The target was a DUF1902 domain-containing protein from Nitrobacteraceae.

Target sequence: MTINHPNAKSIWTTIEIDKDGVETVLVVETDLELNAAAPAFDVAKVDALIEAAMKGFATSGGTIDRVHLVPVR

Starting nanobody, numbered sequentially along the chain: QVQLVESGGGLVQPGGSLRLSCAASGRSDYLDSILAMAWFRQAPGQGLEAVATIDSNGDPIYYADSVKGRFTISRDNSKNTLYLQMNSLRAEDTAVYYCAAIVDVGGLSYYWGQGTLVTVSS

Here is the predicted structure of the unmutated complex.
């Protein structure tokens, strides 16, 4: 799976299973600031990353229930 | 852990108006952690486009250039309902509109619903 965005460092899917059902989660590792209280946080950049992640996933032919962003390790 | 259900889509003539609604439900700790809500849309054969985003205080923080001055994002005092007032609709606004919630849970999670179809045609 390939995402064409400079801030998408890694991307993968995972399945969450709990008593309420099954969720397919697209996980994107990013160097964007994810702490909403930090001065560098920019929701517009985060939204743009989500657009790119969703475009890339749509070409893979699957469905996802949510996108989860995590910081680079 | 957050469910979103859009409503209010339909067929409308160019120049018309339509109001979309979105109800959020789910785990209370996730609902309490919503930092913003947004509308995205996908026109037939096109990619997803962010339309508007509103923060948890009810202050709009983003509009796409294509909708500025025509669309207004809002939410009510309950925090769990999102609206999009669409005025001066054009054929290019035809799309499935998706509500999204941005949740801060050890990272940022975007949740969205199944969408509501808006068709602008004479």
């Amino acid at each position: 799976m390939t995402i064409n965005h400079p801030n998408a460092k890694s991307i993968w899917t995972t399945i969450e299973i709990d008593k309420d059902g099954v969720e397919t989660v697209l996980v994107v590792e990013t160097d964007l600031e994810l702490n909403a209280a930090a001065p560098a946080f920019d929701v517009a950049k985060v939204d743009a990353l989500i657009e790119a992640a969703m475009k890339g996933f749509a070409t893979s032919g699957g469905t996802i229930d949510r996108v989860h962003l995590v910081p680079v390790r | 852990q957050v469910q979103l259900v859009e409503s209010g889509g339909g067929l409308v003539q160019p120049g018309g108006s339509l109001r979309l609604s979105c109800a959020a439900s789910g785990r209370s700790d996730y609902l309490d952690s919503i930092l913003a809500m947004a509308w995205f849309r996908q026109a037939p054969g096109q990619g997803l486009e962010a339309v508007a985003t509103i923060d948890s205080n009810g202050d709009p923080i983003y509009y796409a250039d294509s909708v500025k001055g025509r669309f207004t994002i809002s939410r009510d005092n309950s925090k769990n309902t999102l609206y999009l007032q669409m005025n001066s609709l054009r054929a290019e606004d035809t799309a499935v509109y998706y509500c999204a919630a941005i949740v801060d849970v050890g990272g940022l999670s975007y949740y969205w619903g199944q969408g509501t179809l808006v068709t602008v045609s004479s």

All structures and binding effects described here were predicted by computation, and none is an experimental finding.

Trial 1 made S109Q and Y111L in the binder's CDR3. Ser109 had hydrogen-bonded to target Arg66 and His68, while Tyr111 lay against Arg66 and hydrogen-bonded to it. Predicted binding with the pair worsened. The variant could not be placed reliably, so neither mutation could be singled out, and the starting design remained the baseline.

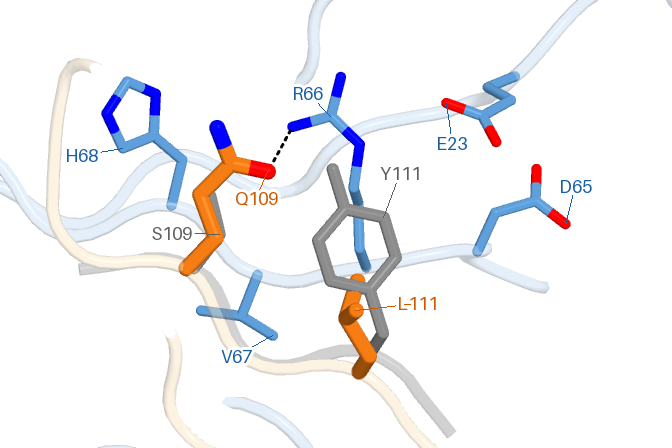
S109Q and Y111L, with old side chains in gray, new ones in orange, and target residues including Arg66 and His68 in blue. Throughout, dashed lines are the polar contacts of just the one model drawn; the text goes by what most predictions agree on, which may be fewer bonds.

Trial 2 combined L108Y and Y110E. Leu108 had nestled among target Leu34, Phe41 and Leu69, and Tyr110 had rested on target Val46 and Ile50 while hydrogen-bonding to Asp47. Their backbones paired with target Leu69 and Val67, respectively. Set against the baseline, this variant was a weaker predicted binder. No dependable complex emerged, but a bulky ring and a carboxylate were plausibly poor fits for these largely nonpolar sites.

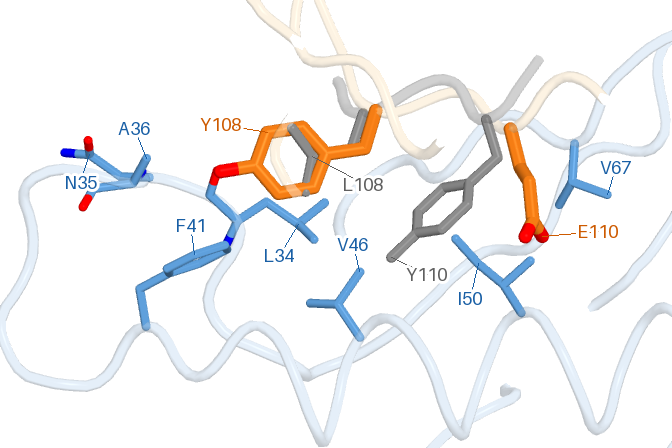
L108Y and Y110E with target Leu34, Phe41, Val46 and Ile50.

In trial 3 the change was G107M, at a CDR3 glycine that only grazed target His68 and Leu69. The modelled hold on the target became looser, with no settled binding geometry. The loop may have needed glycine's small size or backbone freedom.

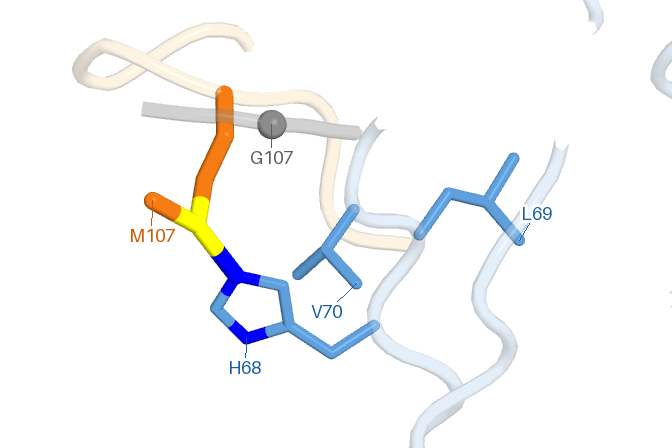
G107M beside target His68, Leu69 and Val70.

Trial 4 paired G107H, at that same glycine, with Y110F, which removed the hydroxyl from the tyrosine that bonded to target Asp47. Computed binding worsened. With the binder's placement uncertain, I could not separate the added bulk from the missing hydroxyl.

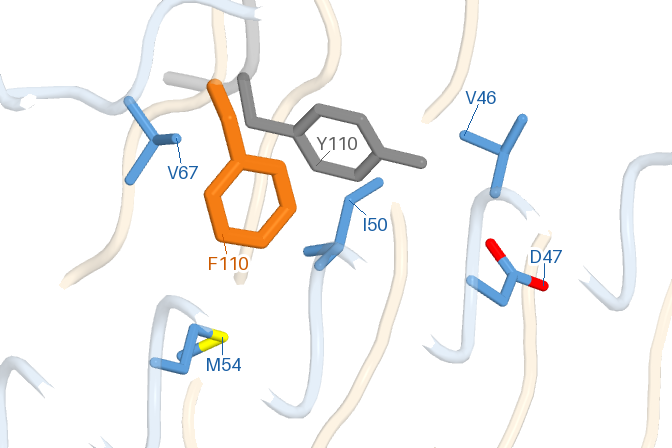
Y110F with target Val46, Asp47 and Ile50.

Trial 5 made D59N in CDR2, where Asp59 had no consistent contact with the target. The variant was predicted to bind about as well as the baseline and was not kept. Asn59 made no lasting contact either, which probably explained why the charge mattered little, although the backbone of binder Leu108 gained a hydrogen bond to target His68.

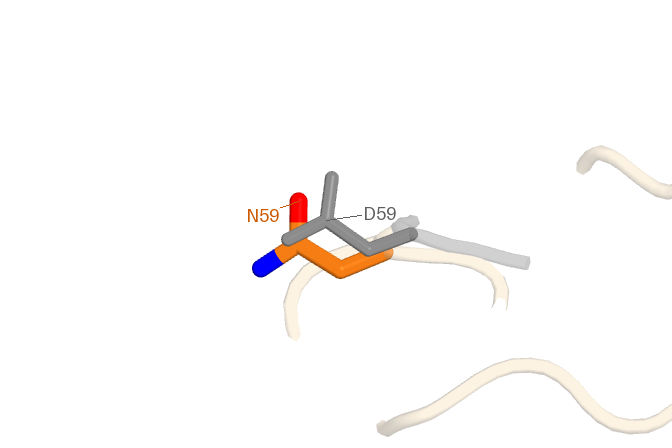
D59N, with no target residue near enough to draw.

The changes in trial 6 were T53H and S109E. Thr53, in CDR2, had hydrogen-bonded to target Asp47, and Ser109 to target Arg66 and His68. The predicted grip loosened. There was no trustworthy structure to inspect, though longer side chains might have spoiled bonds suited to short hydroxyl-bearing ones.

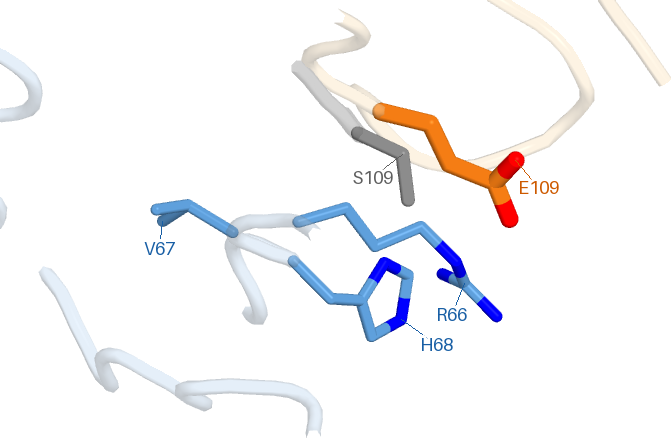
S109E beside target Arg66, Val67 and His68.

Trial 7 introduced Y62W at a CDR2 tyrosine that had no stable contact with the target. Predicted binding improved, and the mutation entered the baseline. Trp62 lay against Ala44 and Asp47 on the target helix and hydrogen-bonded to Asp47, while the backbone of binder Leu108 gained a bond to target His68. In this background, the indole probably helped by offering both a broad face and an NH donor.

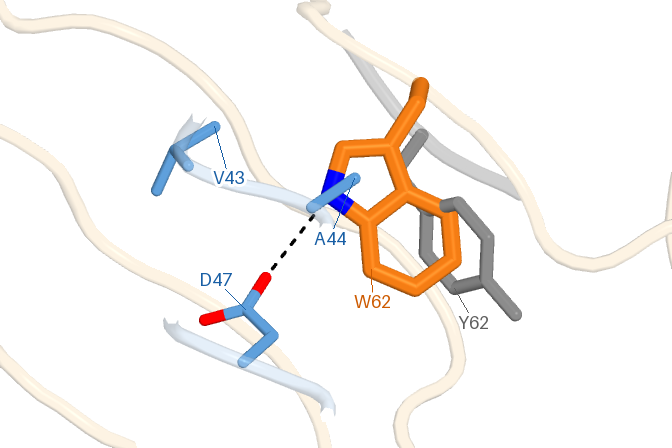
Y62W with target Val43, Ala44 and Asp47.

Trial 8 combined G107A and Y110F. Gly107 had brushed target His68 and Leu69, and Tyr110 had sat against target Val46, Asp47 and Ile50, bonded to the aspartate. Against the new baseline, the variant was a much weaker predicted binder, with no reliable bound arrangement. The chemical changes were small, suggesting that at least one position had exacting requirements.

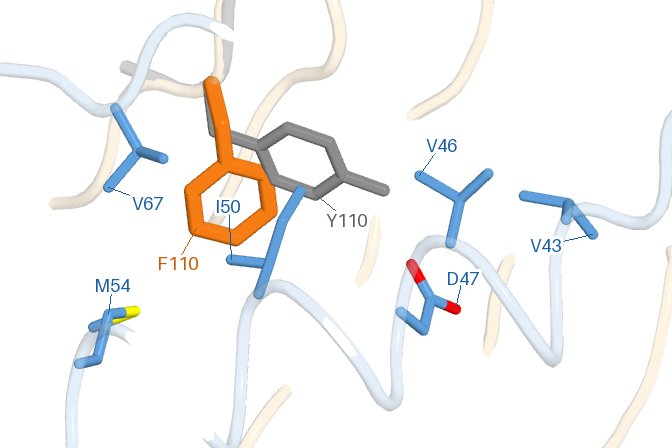
Y110F among target Val46, Asp47, Ile50 and Val67.

Trial 9 made T53Y and Y110N, replacing residues that both hydrogen-bonded to target Asp47. The computed hold was far looser. No convincing complex formed, but I suspected crowding at position 53, loss of the aromatic ring at 110, or both.

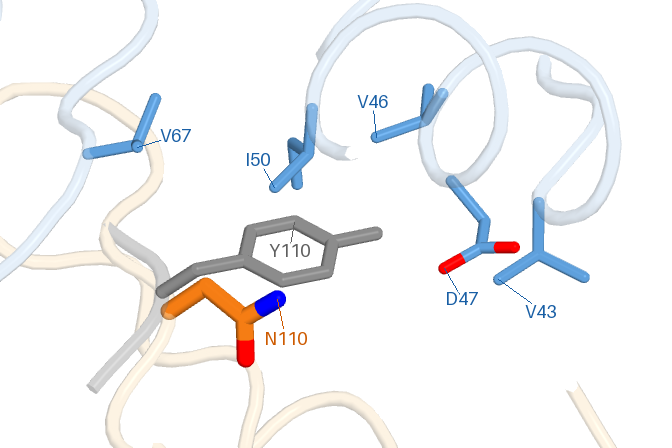
Y110N with target Val46, Asp47 and Ile50.

Trial 10 brought S109R and Y110L together. Ser109 had bonded to Arg66 and His68 on the target strand, and Tyr110 had reached across to the helix. Predicted binding worsened sharply, and the docking geometry was uncertain. Arginine could have been repelled by target Arg66, and leucine could not have supplied tyrosine's bond to target Asp47.

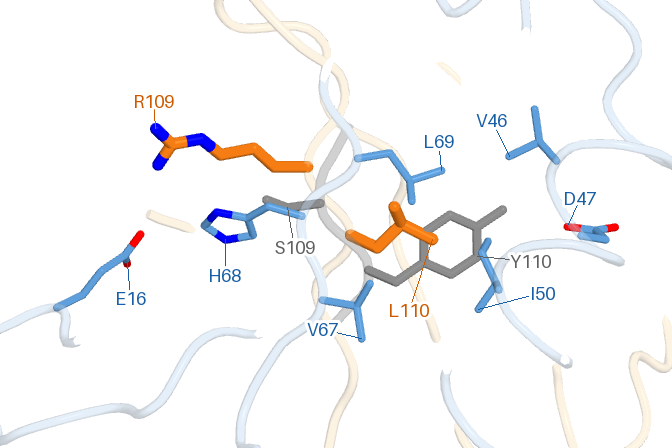
Y110L and S109R with target Asp47, Ile50, Val67 and His68.

Trial 11 tested L108D alone, at the leucine surrounded by target Leu34, Phe41 and Leu69. This variant was modelled as a far weaker binder than the baseline. Its contacts could not be assigned with confidence, but the likely cost was putting a charge where the target offered hydrophobic side chains.

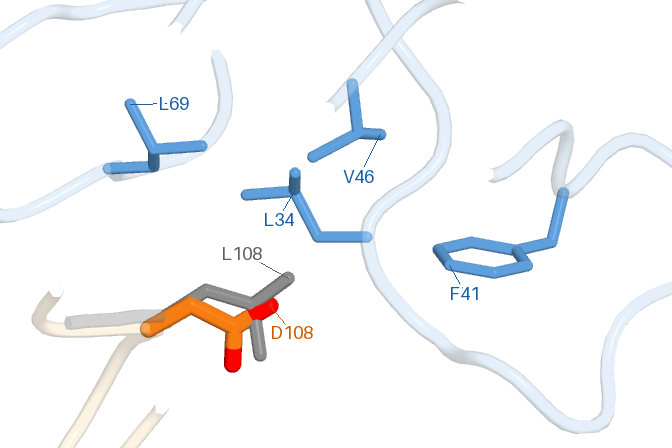
L108D with target Leu34, Phe41, Val46 and Leu69.

The mutations in trial 12 were V105D and Y111Q, both in CDR3. Val105 had only skimmed target His68, whereas Tyr111 had both leaned on and bonded to target Arg66. The predicted hold became much tighter, and both were carried forward. Asp105 formed a salt bridge with Arg66 and a hydrogen bond to His68, while Gln111 made only glancing contact with target Asp65 and Arg66. Binder Ser109 also settled against Arg66, and binder Trp112 against target Ile50. The new charge pair seemed the most natural explanation, although neither mutation was tested alone.

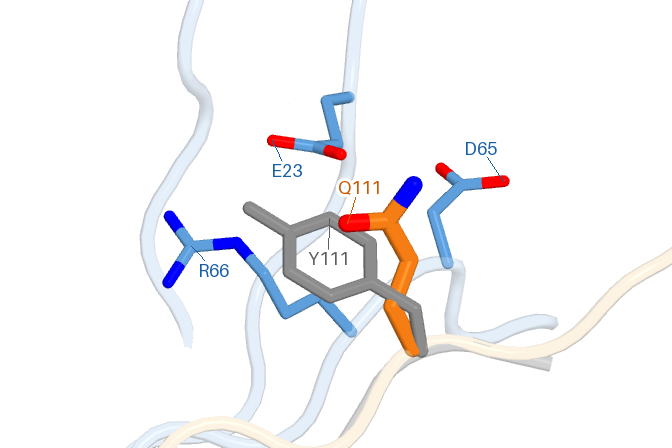
Y111Q near target Glu23, Asp65 and Arg66.

Trial 13 made L35V in CDR1 and D104Q in CDR3. Leu35 had scarcely reached target Ala36 and Phe41, and Asp104 had no steady partner on the target. Computed binding improved, and the pair joined the baseline. Val35 packed against Ala36, and Gln104 hydrogen-bonded to the backbone of target Leu34 and Ala36, though binder Ser109 lost its bond to target His68. Together they probably fitted this target loop better, since an amide can donate hydrogen bonds that a carboxylate cannot, and valine may have sat more snugly.

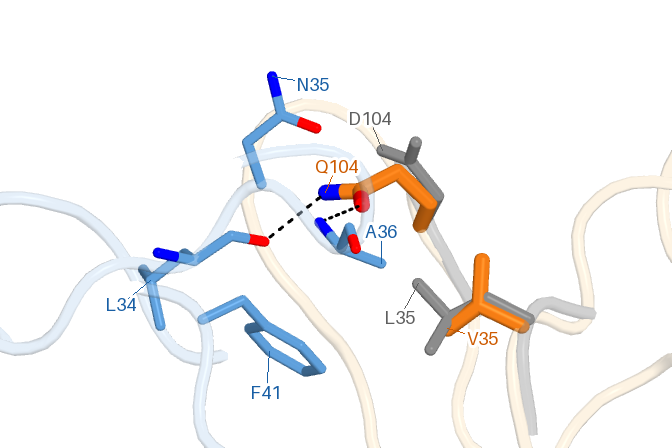
D104Q and L35V with target Leu34, Asn35, Ala36 and Phe41.

Trial 14 combined D105T and Y110F, at the aspartate engaging target Arg66 and His68 and the tyrosine bonded to target Asp47. Relative to the baseline, the variant was a much weaker predicted binder. Thr105 merely brushed His68. Phe110 kept the backbone pairing with target Val67 and lay against Ile50, Met54 and Val67, but no longer met Val46 or Asp47. The backbone of binder Ala50 also lost its bond to target Glu51. Giving up polar anchors on both strand and helix probably outweighed the new packing.

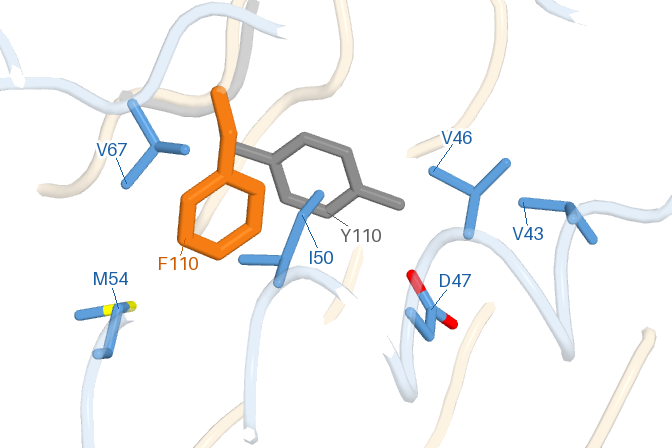
Y110F with target Asp47, Ile50, Met54 and Val67.

In trial 15 the changes were I61F and Q111H. Ile61, in CDR2, had rested on target Val43, and Gln111 by then lay against target Arg66. The modelled hold was neither tighter nor looser, so the baseline stood. Phe61 and His111 kept the same partners, although binder Asp105 lost its bond to target His68. Both positions appeared to accept some variation in shape.

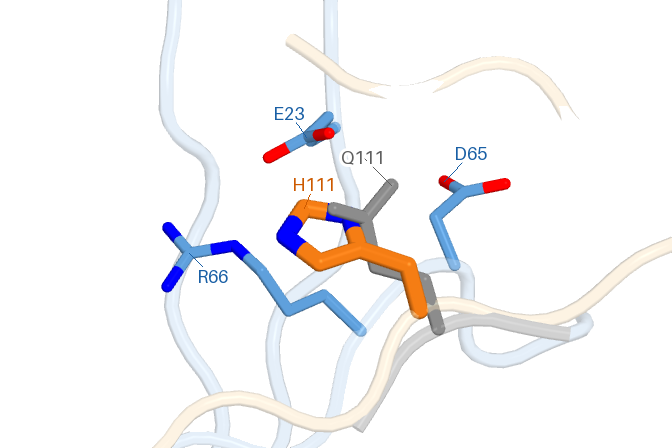
Q111H near target Glu23, Asp65 and Arg66.

Trial 16 made S109M and Y110H. Ser109 had touched and hydrogen-bonded to target Arg66, while Tyr110 had engaged target Val46, Asp47 and Ile50. Predicted binding worsened greatly. Met109 lay across target Arg66 and His68 without hydrogen bonds, and binder Asp105 lost its links to both. His110 retained only the Ile50 contact and the backbone pairing with target Val67. Methionine may have disrupted the polar network, and histidine was probably too short to reach Asp47.

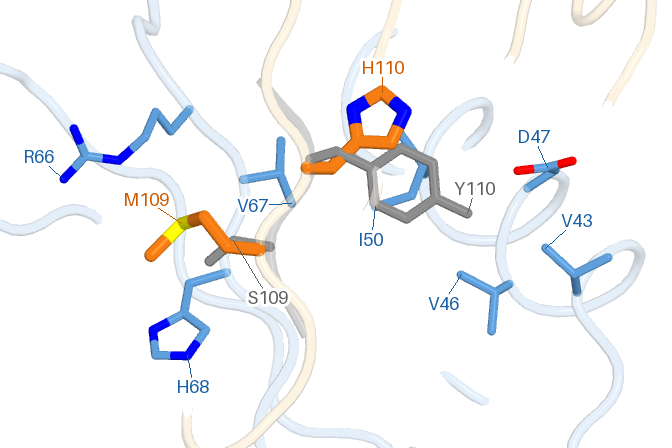
Y110H and S109M with target Asp47, Ile50, Arg66 and His68.

Trial 17 paired W62Y with G107S. Trp62 had covered target Ala44 and Asp47 and bonded to the latter, while Gly107 had lightly touched target Leu34, His68 and Leu69. The variant was computed to be a far weaker binder than the baseline. Tyr62 kept only the Ala44 contact. Ser107 gained a hydrogen bond to the Leu69 backbone, but binder Asp105 lost its salt bridge to target Arg66 and its bond to His68, suggesting that CDR3 had shifted.

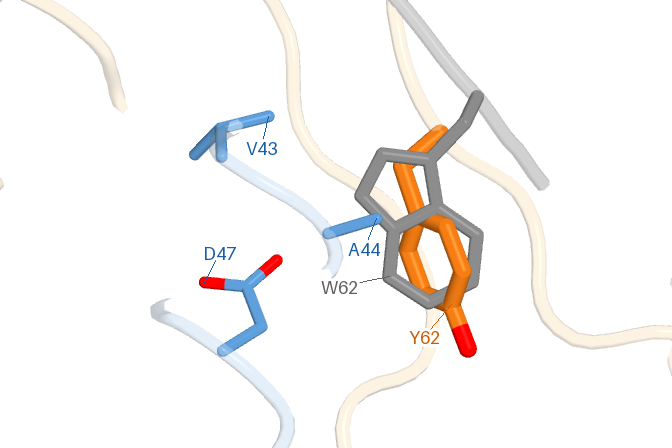
W62Y with target Val43, Ala44 and Asp47.

Trial 18 made W62Y alone, again replacing the tryptophan on target Ala44 and Asp47. The predicted hold was essentially unchanged, and Trp62 stayed in the baseline. Tyr62 touched Ala44 without bonding to Asp47, and the salt bridge from binder Asp105 survived. This pointed to G107S, alone or in combination, as the cause of the preceding loss. The contacts did not explain why tryptophan mattered less than in trial 7, though the interactions added since may have compensated.

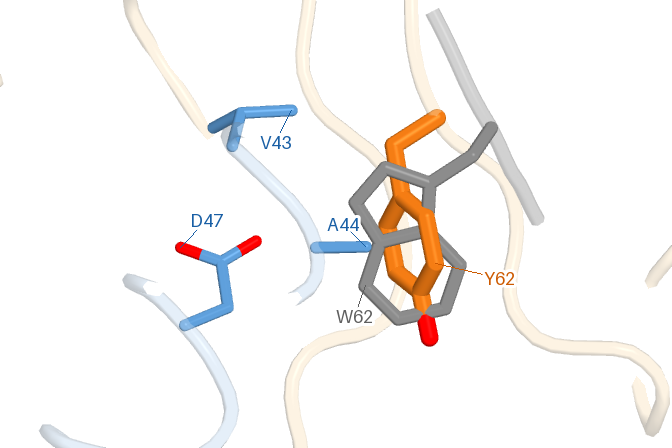
W62Y beside target Val43, Ala44 and Asp47.

The best design overall carried L35V, Y62W, D104Q, V105D and Y111Q. It was predicted to bind far better than the start, with a confidently modelled interface.

Final sequence: QVQLVESGGGLVQPGGSLRLSCAASGRSDYLDSIVAMAWFRQAPGQGLEAVATIDSNGDPIWYADSVKGRFTISRDNSKNTLYLQMNSLRAEDTAVYYCAAIVQDGGLSYQWGQGTLVTVSS

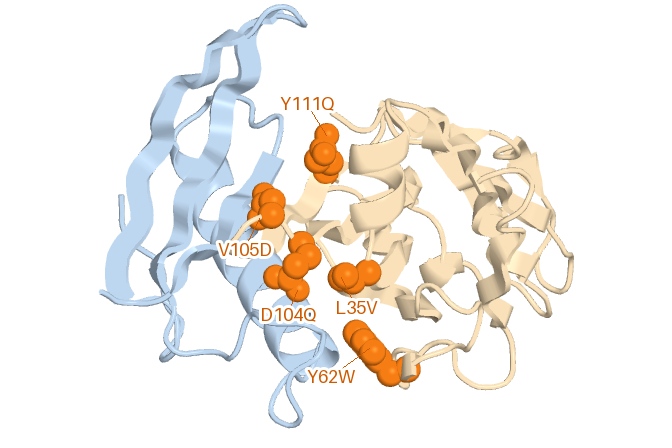
The whole final complex, with the target in pale blue, the binder in pale orange, and side chains that differ from the start as orange spheres.

Taken together, the predictions favored a binder whose CDR3 paired its backbone with the target strand at Val67 and Leu69. That segment wanted leucine at 108 for the hydrophobic patch of target Leu34, Phe41 and Leu69, and tyrosine at 110 to lie on the helix and bond to target Asp47. Every replacement of Tyr110 or Ser109 lowered predicted binding, although each came with a second mutation. Around this core, the models preferred aspartate at 105 and a small hydroxyl at 109 facing target Arg66, along with an amide at 104 and a compact hydrophobic residue at 35 against the target loop around Ala36.

Along the target helix, the favored design placed binder Thr53 and Trp62 at Asp47, while framework Phe40, Leu48, Ala50 and Trp112, which were never varied, supplied further packing. Binder positions 59, 61 and 111 looked more permissive, and tyrosine served about as well at 62 once the other mutations were present. The predictions argued against adding a side chain at Gly107, putting a negative charge at 108, enlarging 53 or 109, or trading the polar contacts with target Asp47 and Arg66 for packing alone.